# Shaping a nanobody against ClgR

The binder covers a largely helical surface of the transcriptional regulator ClgR from Microbacteriaceae. Two helical stretches and an adjoining loop present a mixture of acidic, basic and nonpolar side chains to a nanobody, which meets them with its three CDR loops and part of its framework.

Target sequence: MVLVRQEIGDVLRDFRLQKGRTLRQVASKASVALGYLSEVERGQKEASSEILASVADALDTPISVIMREVGDRLAVIEGLNPIPDTIPDDLVAGFDSDLIAR

Starting nanobody: QVQLQESGGGLVQAGESLRLSCAASGGTSSIYIMGWFRQAPGKEREFVASIVWSSGRTYAMDFVKGRFTISRDNSKNTLYLQMNSLKPEDTAVYYCAASNGPTGIARADKYDYWGQGTQVTVSS

Here is the predicted structure of the unmutated complex.
């Protein structure tokens, strides 16, 4: 069984570490308790959508970027290849490329 | 800027092991994720495994779990893929890839830098 809260926590931690921020810095900026954020990152608590938005703002990262990365990681765990952003060439060849680009 | 060079490929018999290496050079301090992809003849390139550089967290596809281990050596800016219990189905060109963007753990279109590939051939 896939634990969505675990992957959300992992992604939040990875973005925080990539930006060189401490738990205390992010928790303070997001106005959440330090221990609460720690439990969220470890997948032991599920953060509400409001808390996720506040943490994303504290990381200077759009929530959509965070959730897309969560989805990509869940797809790997589910044994699925993540869907690319670009239209496959064979699909484009079946449509007028100028029409698609408009 | 970031340049990737794979090594360690070759011809082995089924059941044997290989260790692939990927040395990263140039602008490497900005790397967010590194990973391995593979492409068998006539097939699309597929994700094998990746590692988030800052945290060391790894992800691997089910078809290689228990057999392949991705790892890194930050002091050498080198990514490894330990490949155990190799099967003929593992025959492919293996590519090292890196991204300096904030996403792309398993999506080939999100990786900015690619090595030239190393051939792994597994005979029965």
């Amino acid at each position: 069984m896939v634990l969505v809260r675990q992957e959300i926590g992992d992604v939040l931690r990875d973005f925080r570490l990539q930006k060189g921020r401490t738990l205390r810095q992010v928790a303070s900026k997001a106005s959440v308790a330090l221990g609460y954020l720690s439990e969220v990152e470890r997948g032991q608590k599920e953060a509400s959508s409001e808390i996720l938005a506040s943490v994303a703002d504290a990381l200077d990262t759009p929530i959509s970027v965070i959730m897309r990365e969560v989805g990509d990681r869940l797809a790997v765990i589910e044994g699925l290849n993540p869907i690319p952003d670009t239209i496959p060439d064979d699909l484009v060849a079946g449509f007028d490329s100028d029409l698609i680009a408009r | 800027q970031v340049q990737l060079q794979e090594s360690g490929g070759g011809l082995v018999q089924a059941g044997e092991s290989l260790r692939l290496s990927c040395a990263a050079s140039g602008g490497t301090s900005s790397i967010y994720i590194m990973g391995w992809f593979r492409q068998a003849p006539g097939k699309e390139r597929e994700f094998v495994a990746s590692i988030v550089w800052s945290s060391g967290r790894t992800y691997a596809m089910d078809f290689v779990k228990g057999r392949f281990t991705i790892s890194r050596d930050n002091s050498k800016n080198t990514l490894y893929l330990q490949m155990n219990s190799l099967k003929p189905e593992d025959t492919a060109v293996y590519y090292c890839a890196a991204s300096n963007g904030p996403t792309g753990i398993a999506r080939a279109d999100k990786y900015d830098y690619w090595g030239q590939g190393t051939q792994v051939t597994v005979s029965s």

Residues are numbered sequentially along each chain, without an antibody numbering scheme. The structures and binding effects described here may be plausible, but all are computed and none is measured. Each mutant is made from the current lead, initially the starting nanobody, and compared with it.

## CDR2 and CDR3 across the helices and loop

The first mutant combines Y59K in CDR2 with D109M in CDR3, and its predicted binding is weaker. In the lead, Y59 hydrogen-bonds to target E7 and R73 and lies against R73, while D109 meets target P84 and the backbone of D85. The mutant cannot be placed reliably. Lysine would substitute a positive charge for the ring beside R73, a plausible cost, though either replacement could be responsible.

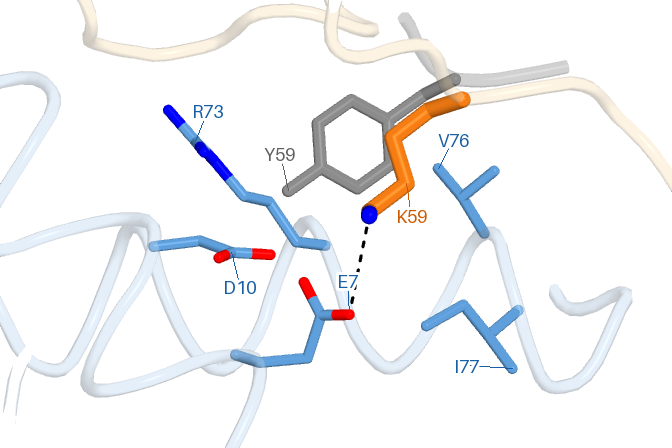
Binder Y59K near target E7, D10, R73, V76 and I77, with the old side chain gray, the new one orange and target residues blue. Each close-up shows one of several predicted models, with close polar atoms joined by dashes; the description keeps to bonds found in a majority of the models.

S54L in CDR2 together with A106P in CDR3 gives a poorer predicted binder. Binder S54 only grazes target D14 and L17, whereas A106 rests against target P82. The new binding geometry is uncertain, but proline restricts the backbone and may distort CDR3.

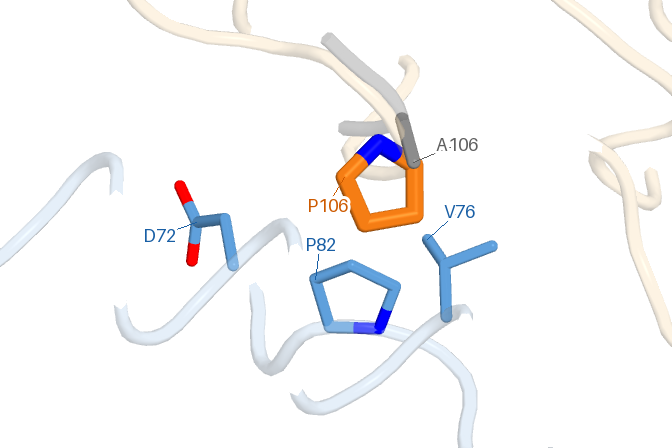
A106P laid onto the earlier design's pose, with target D72, V76 and P82.

S55A, in CDR2, is predicted to be harmless, and the lead stays. The serine brushes target D14 and the alanine brushes R13, so the hydroxyl seems to contribute little here. Nearby, binder R57 switches a salt bridge from target E7 to D14 and approaches the like-charged R73.

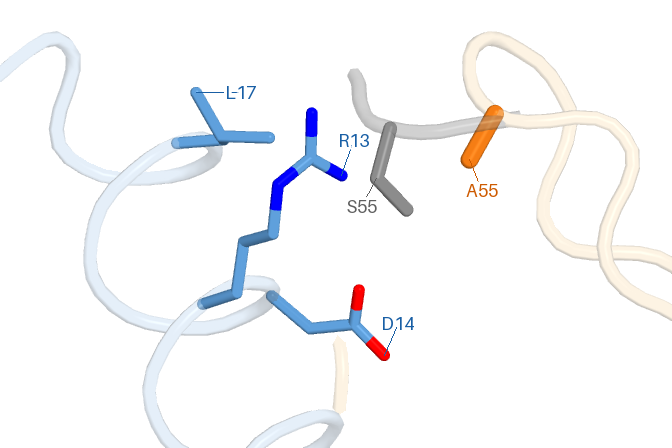
S55A beside target R13, D14 and L17.

The CDR3 replacement I105L is computed to be neutral and is not kept. Both isomers lie against target R73. Arginine has a hydrocarbon stem below its charged tip, and either branching pattern appears able to cover it.

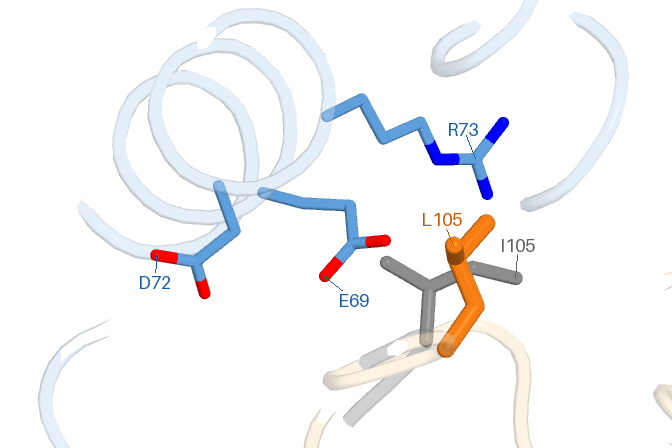
I105L with target E69, D72 and R73.

D109S alone is computed to be favorable, and this mutant becomes the current lead. The aspartate contacts target P84 and bonds to the backbone of D85. Serine settles against D85, hydrogen-bonding through both its backbone and its side chain, and framework M61 gains contact with target P82. A small hydroxyl group probably fits well beside this loop.

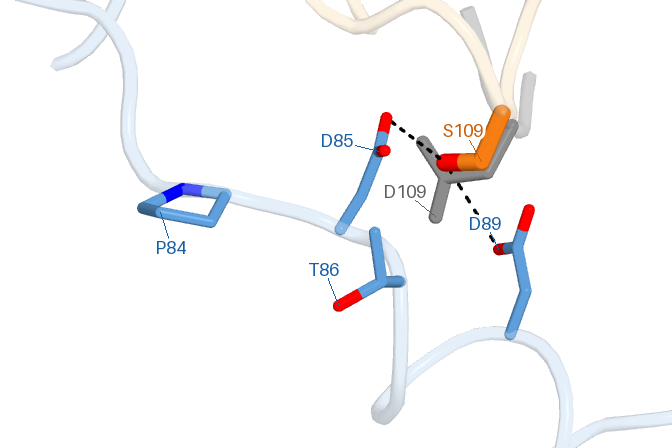
D109S near target P84, D85, T86 and D89.

## CDR3 and the acidic residues facing it

With T103D and G104D in CDR3, predicted binding is much weaker. Binder T103 normally touches target F15, and the backbone of G104 hydrogen-bonds to target E69. No dependable arrangement emerges for the mutant. Added carboxylates near E69 and D72 are likely to be repelled, and losing glycine may also strain the loop.

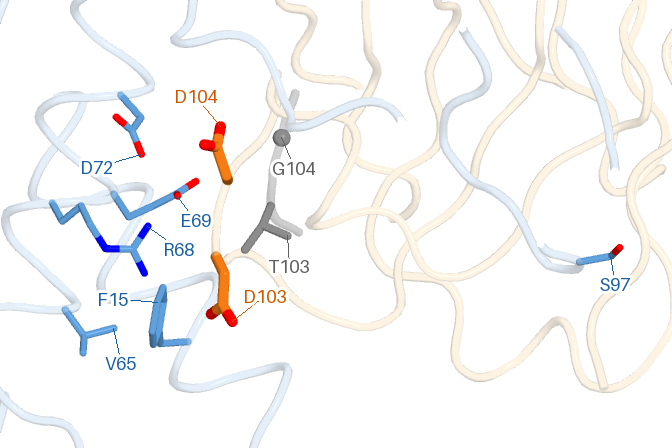
T103D and G104D among target F15, V65, R68, E69, D72 and S97.

Pairing G104K with R107M, also in CDR3, is predicted to be harmful. The model leaves this complex unresolved. Lysine might seem suited to an acidic patch, but it displaces the glycine that bonds to target E69, while methionine cannot reproduce the salt bridge from binder R107 to target D72. Their separate costs are unknown.

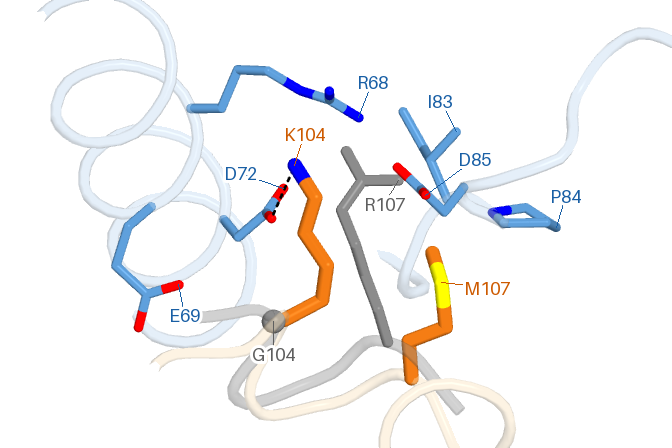
R107M and G104K with target R68, E69, D72, I83, P84 and D85.

Y32N in CDR1 and T103Y together leave predicted binding about the same, so neither is retained. Asparagine keeps the contact with target Q18 but gives up the tyrosine's hydrogen bonds to D14. The new ring at binder position 103 reaches beyond target F15 to V65 and E69. Gains and losses may cancel.

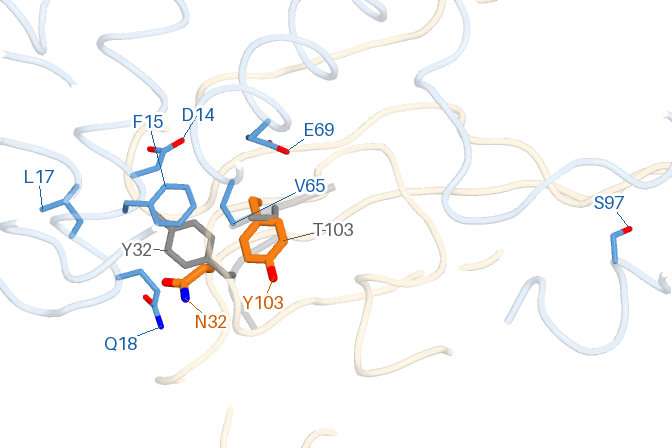
T103Y and Y32N near target D14, F15, L17, Q18, V65, E69 and S97.

S109K is computed to make little difference, and serine stays. Lysine trades the hydrogen bonds to target D85 for a salt bridge with the same residue. Complementary charge brings no clear advantage, perhaps because an ion pair at the rim must compete with water.

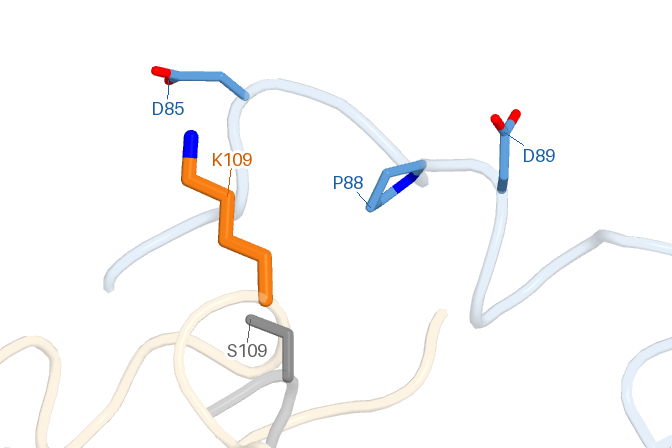
S109K beside target D85, P88 and D89.

The mutant carrying T103S and S109E is an equally good predicted binder, roughly, and the lead is unchanged. Binder S103 only skims target F15, V65 and E69. E109 puts a negative charge beside target D85, but binder R107 gains a salt bridge to D85, which may compensate. Charge alone evidently does not explain the preferences at position 109.

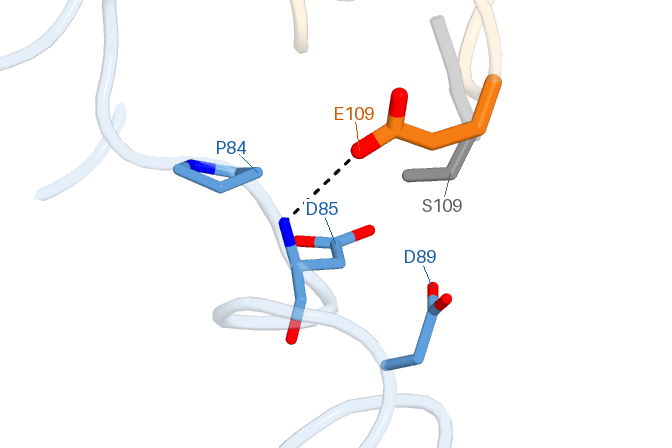
S109E beside target P84, D85 and D89.

## The patch around target F15 and Q18

S54M with the CDR3 replacement P102F yields a better predicted binder, which takes over as the current lead. Methionine, like serine, makes only glancing contact near target L17. Proline contacts target D14, F15 and Q18 and has a backbone bond to R73; phenylalanine instead spreads across F15, Q18, K19 and V65. Binder Y32 moves its hydrogen bonds from target D14 to E69 and R73, and the backbone of binder S30 bonds to Q18. The aromatic packing is the likelier cause, though it is not tested alone.

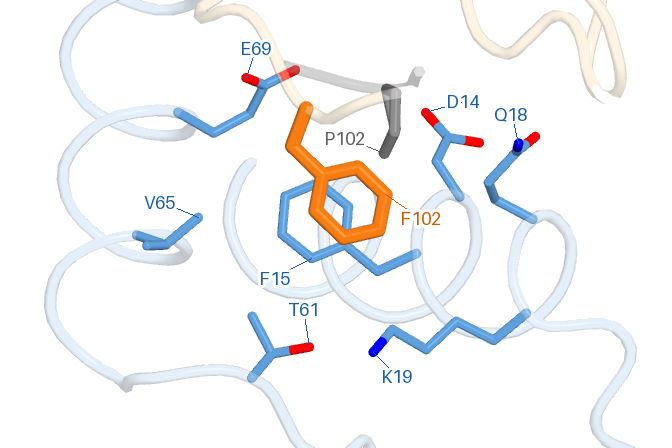
P102F with target D14, F15, Q18, K19, T61, V65 and E69.

## The CDR loops around target E69 and R73

S30D in CDR1 combined with G104I is computed to be unfavorable. Binder position 30 keeps its backbone bond to target Q18. Isoleucine at 104, however, loses the backbone bond to target E69 and presses against D72. Nonpolar bulk beside a carboxylate is probably a poor exchange for that bond.

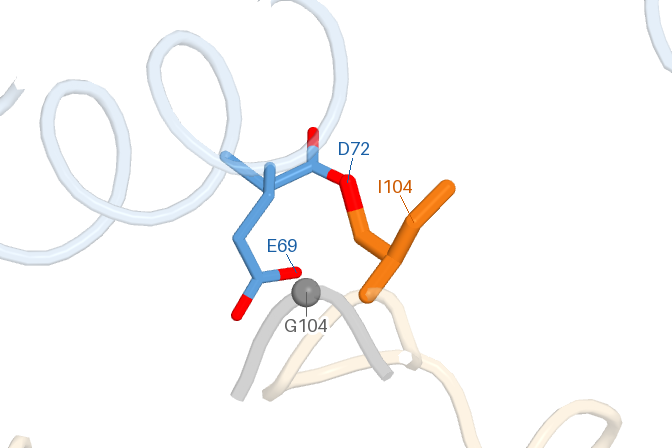
G104I next to target E69 and D72.

Y32H plus Y59D is predicted to be very harmful. In the lead, both binder tyrosines hydrogen-bond to target R73, with Y32 also bonding to E69 and Y59 to E7. The mutant's position on the target is unclear. Shorter side chains probably cannot span this network, and aspartate would face the acidic E7.

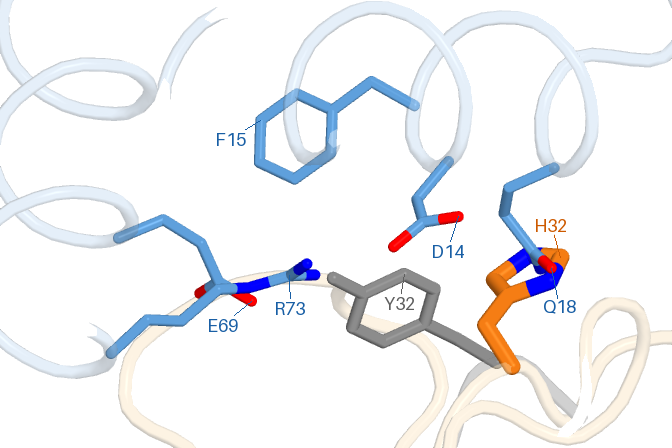
Y32H laid onto the earlier design's pose, with target D14, F15, Q18, E69 and R73.

Predicted binding is weaker when R57G in CDR2 accompanies I105H. Glycine forfeits the arginine's salt bridges to target D10 and D14. Histidine adds hydrogen bonds to target E69 and R73 but loses isoleucine's contact with V76. The new polar contacts apparently do not repay these losses.

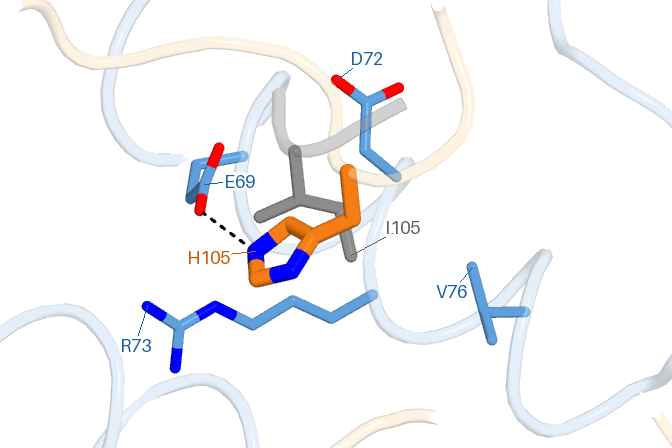
I105H among target E69, D72, R73 and V76.

## CDR3 from its tip to its base

F102P with S109E makes a far poorer predicted binder, with no trustworthy placement. Proline removes the ring covering target F15, Q18, K19 and V65, while S109 by now only grazes target D85. Losing the ring is the obvious suspect, but P102 and E109 coexist in an earlier, tolerated mutant, so the contacts do not explain the size of the drop.

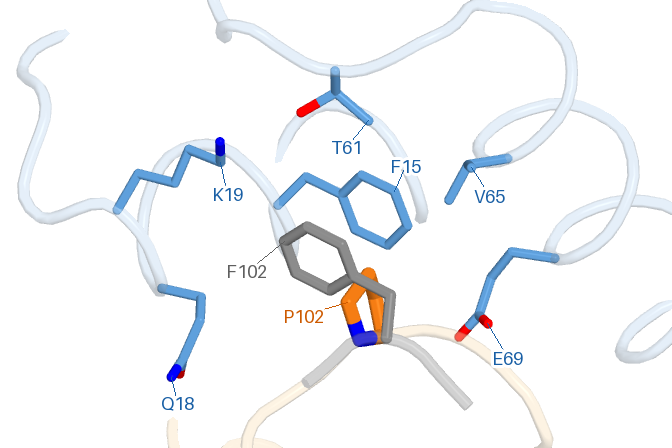
F102P laid onto the earlier design's pose, with target F15, Q18, K19, T61, V65 and E69.

G104K and S109P together are computed to be strongly unfavorable. This complex is also too uncertain to supply contacts. The glycine that bonds to target E69 is again replaced, and proline stiffens the backbone near target D85. Both could disturb the shape of CDR3.

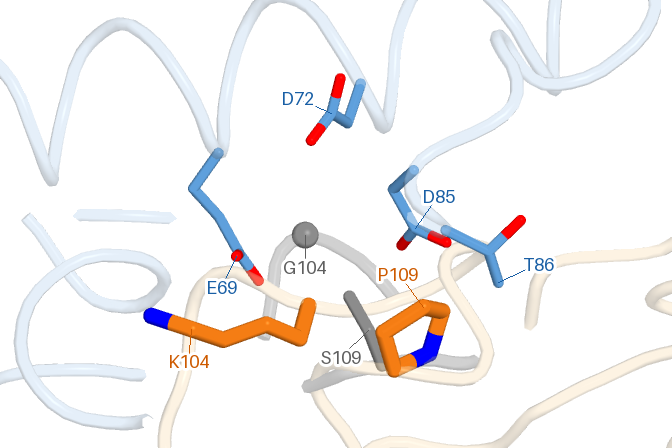
G104K and S109P laid onto the earlier design's pose, with target E69, D72, D85 and T86.

A106Q with D112A, both in CDR3, is predicted to be helpful, and the pair is carried forward as the current lead. Where alanine reaches only target P82, glutamine also lies along D72 and V76 and hydrogen-bonds to D72. Binder position 112 has no stable target contact before or after. Glutamine offers the more direct explanation, although removing a negative charge could help indirectly.

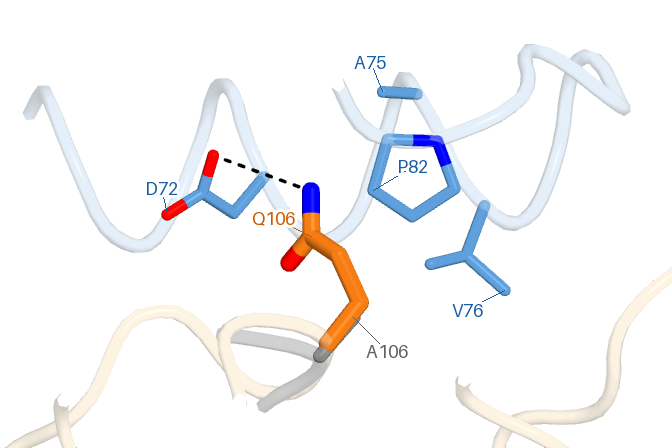
A106Q with target D72, A75, V76 and P82.

## CDR2 along the N-terminal helix

With M54L and R57K, predicted binding is stronger, and this mutant becomes the current lead. Leucine turns a glancing contact with target L17 into nonpolar packing. Lysine retains arginine's salt bridge to target D10, adds one to E7, and is no longer close to the positive R13 and R73. Either replacement may contribute. Leucine's presence here also suggests that A106P was the liability when paired with S54L.

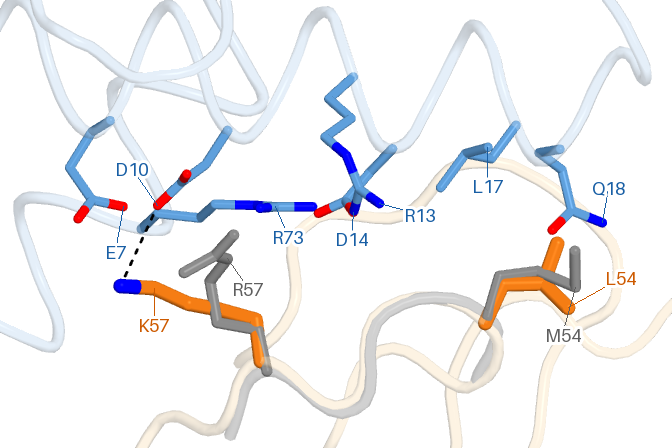
R57K and M54L near target E7, D10, R13, D14, L17, Q18 and R73.

## What the ClgR surface asks of a binder

The best design overall differs from the start by S54L, R57K, P102F, A106Q, D109S and D112A. It is a far better predicted binder, though its interface is modelled with only moderate confidence.

Final nanobody: QVQLQESGGGLVQAGESLRLSCAASGGTSSIYIMGWFRQAPGKEREFVASIVWLSGKTYAMDFVKGRFTISRDNSKNTLYLQMNSLKPEDTAVYYCAASNGFTGIQRASKYAYWGQGTQVTVSS

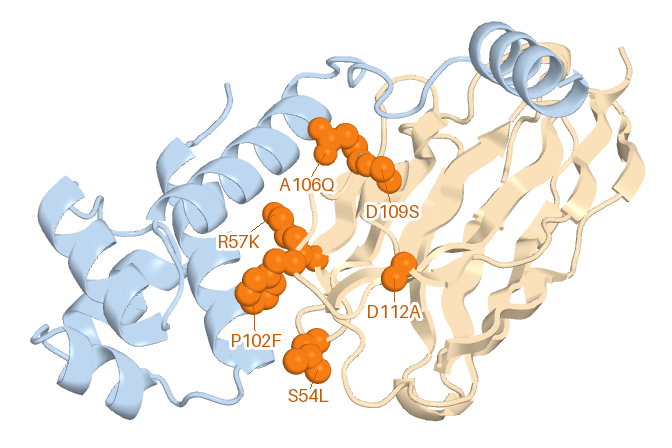
The whole final complex, with the target pale blue, the binder pale orange and side chains that differ from the start as orange spheres.

Along the target's N-terminal helix, the predictions favor an aromatic ring at binder position 102 against F15, Q18 and K19, leucine at 54 against L17, and lysine at 57 facing E7 and D10. Around target R73, they favor tyrosines at binder positions 32 and 59 and a branched nonpolar residue at 105, with framework F47 and M61 covering target V76. Target D72 is served by binder Q106 and R107, and target D85 by serine at 109, although that position tolerates charge. Many of these preferences are inferred from paired replacements.

The predictions argue for keeping glycine at binder position 104: every mutant that replaces it fares worse, although none changes it alone and its bond to target E69 is not evident in the final model. They also caution against new prolines in CDR3, added acids facing target E69 and D72, and the loss of Y59 or of the positive charges at binder positions 57 and 107.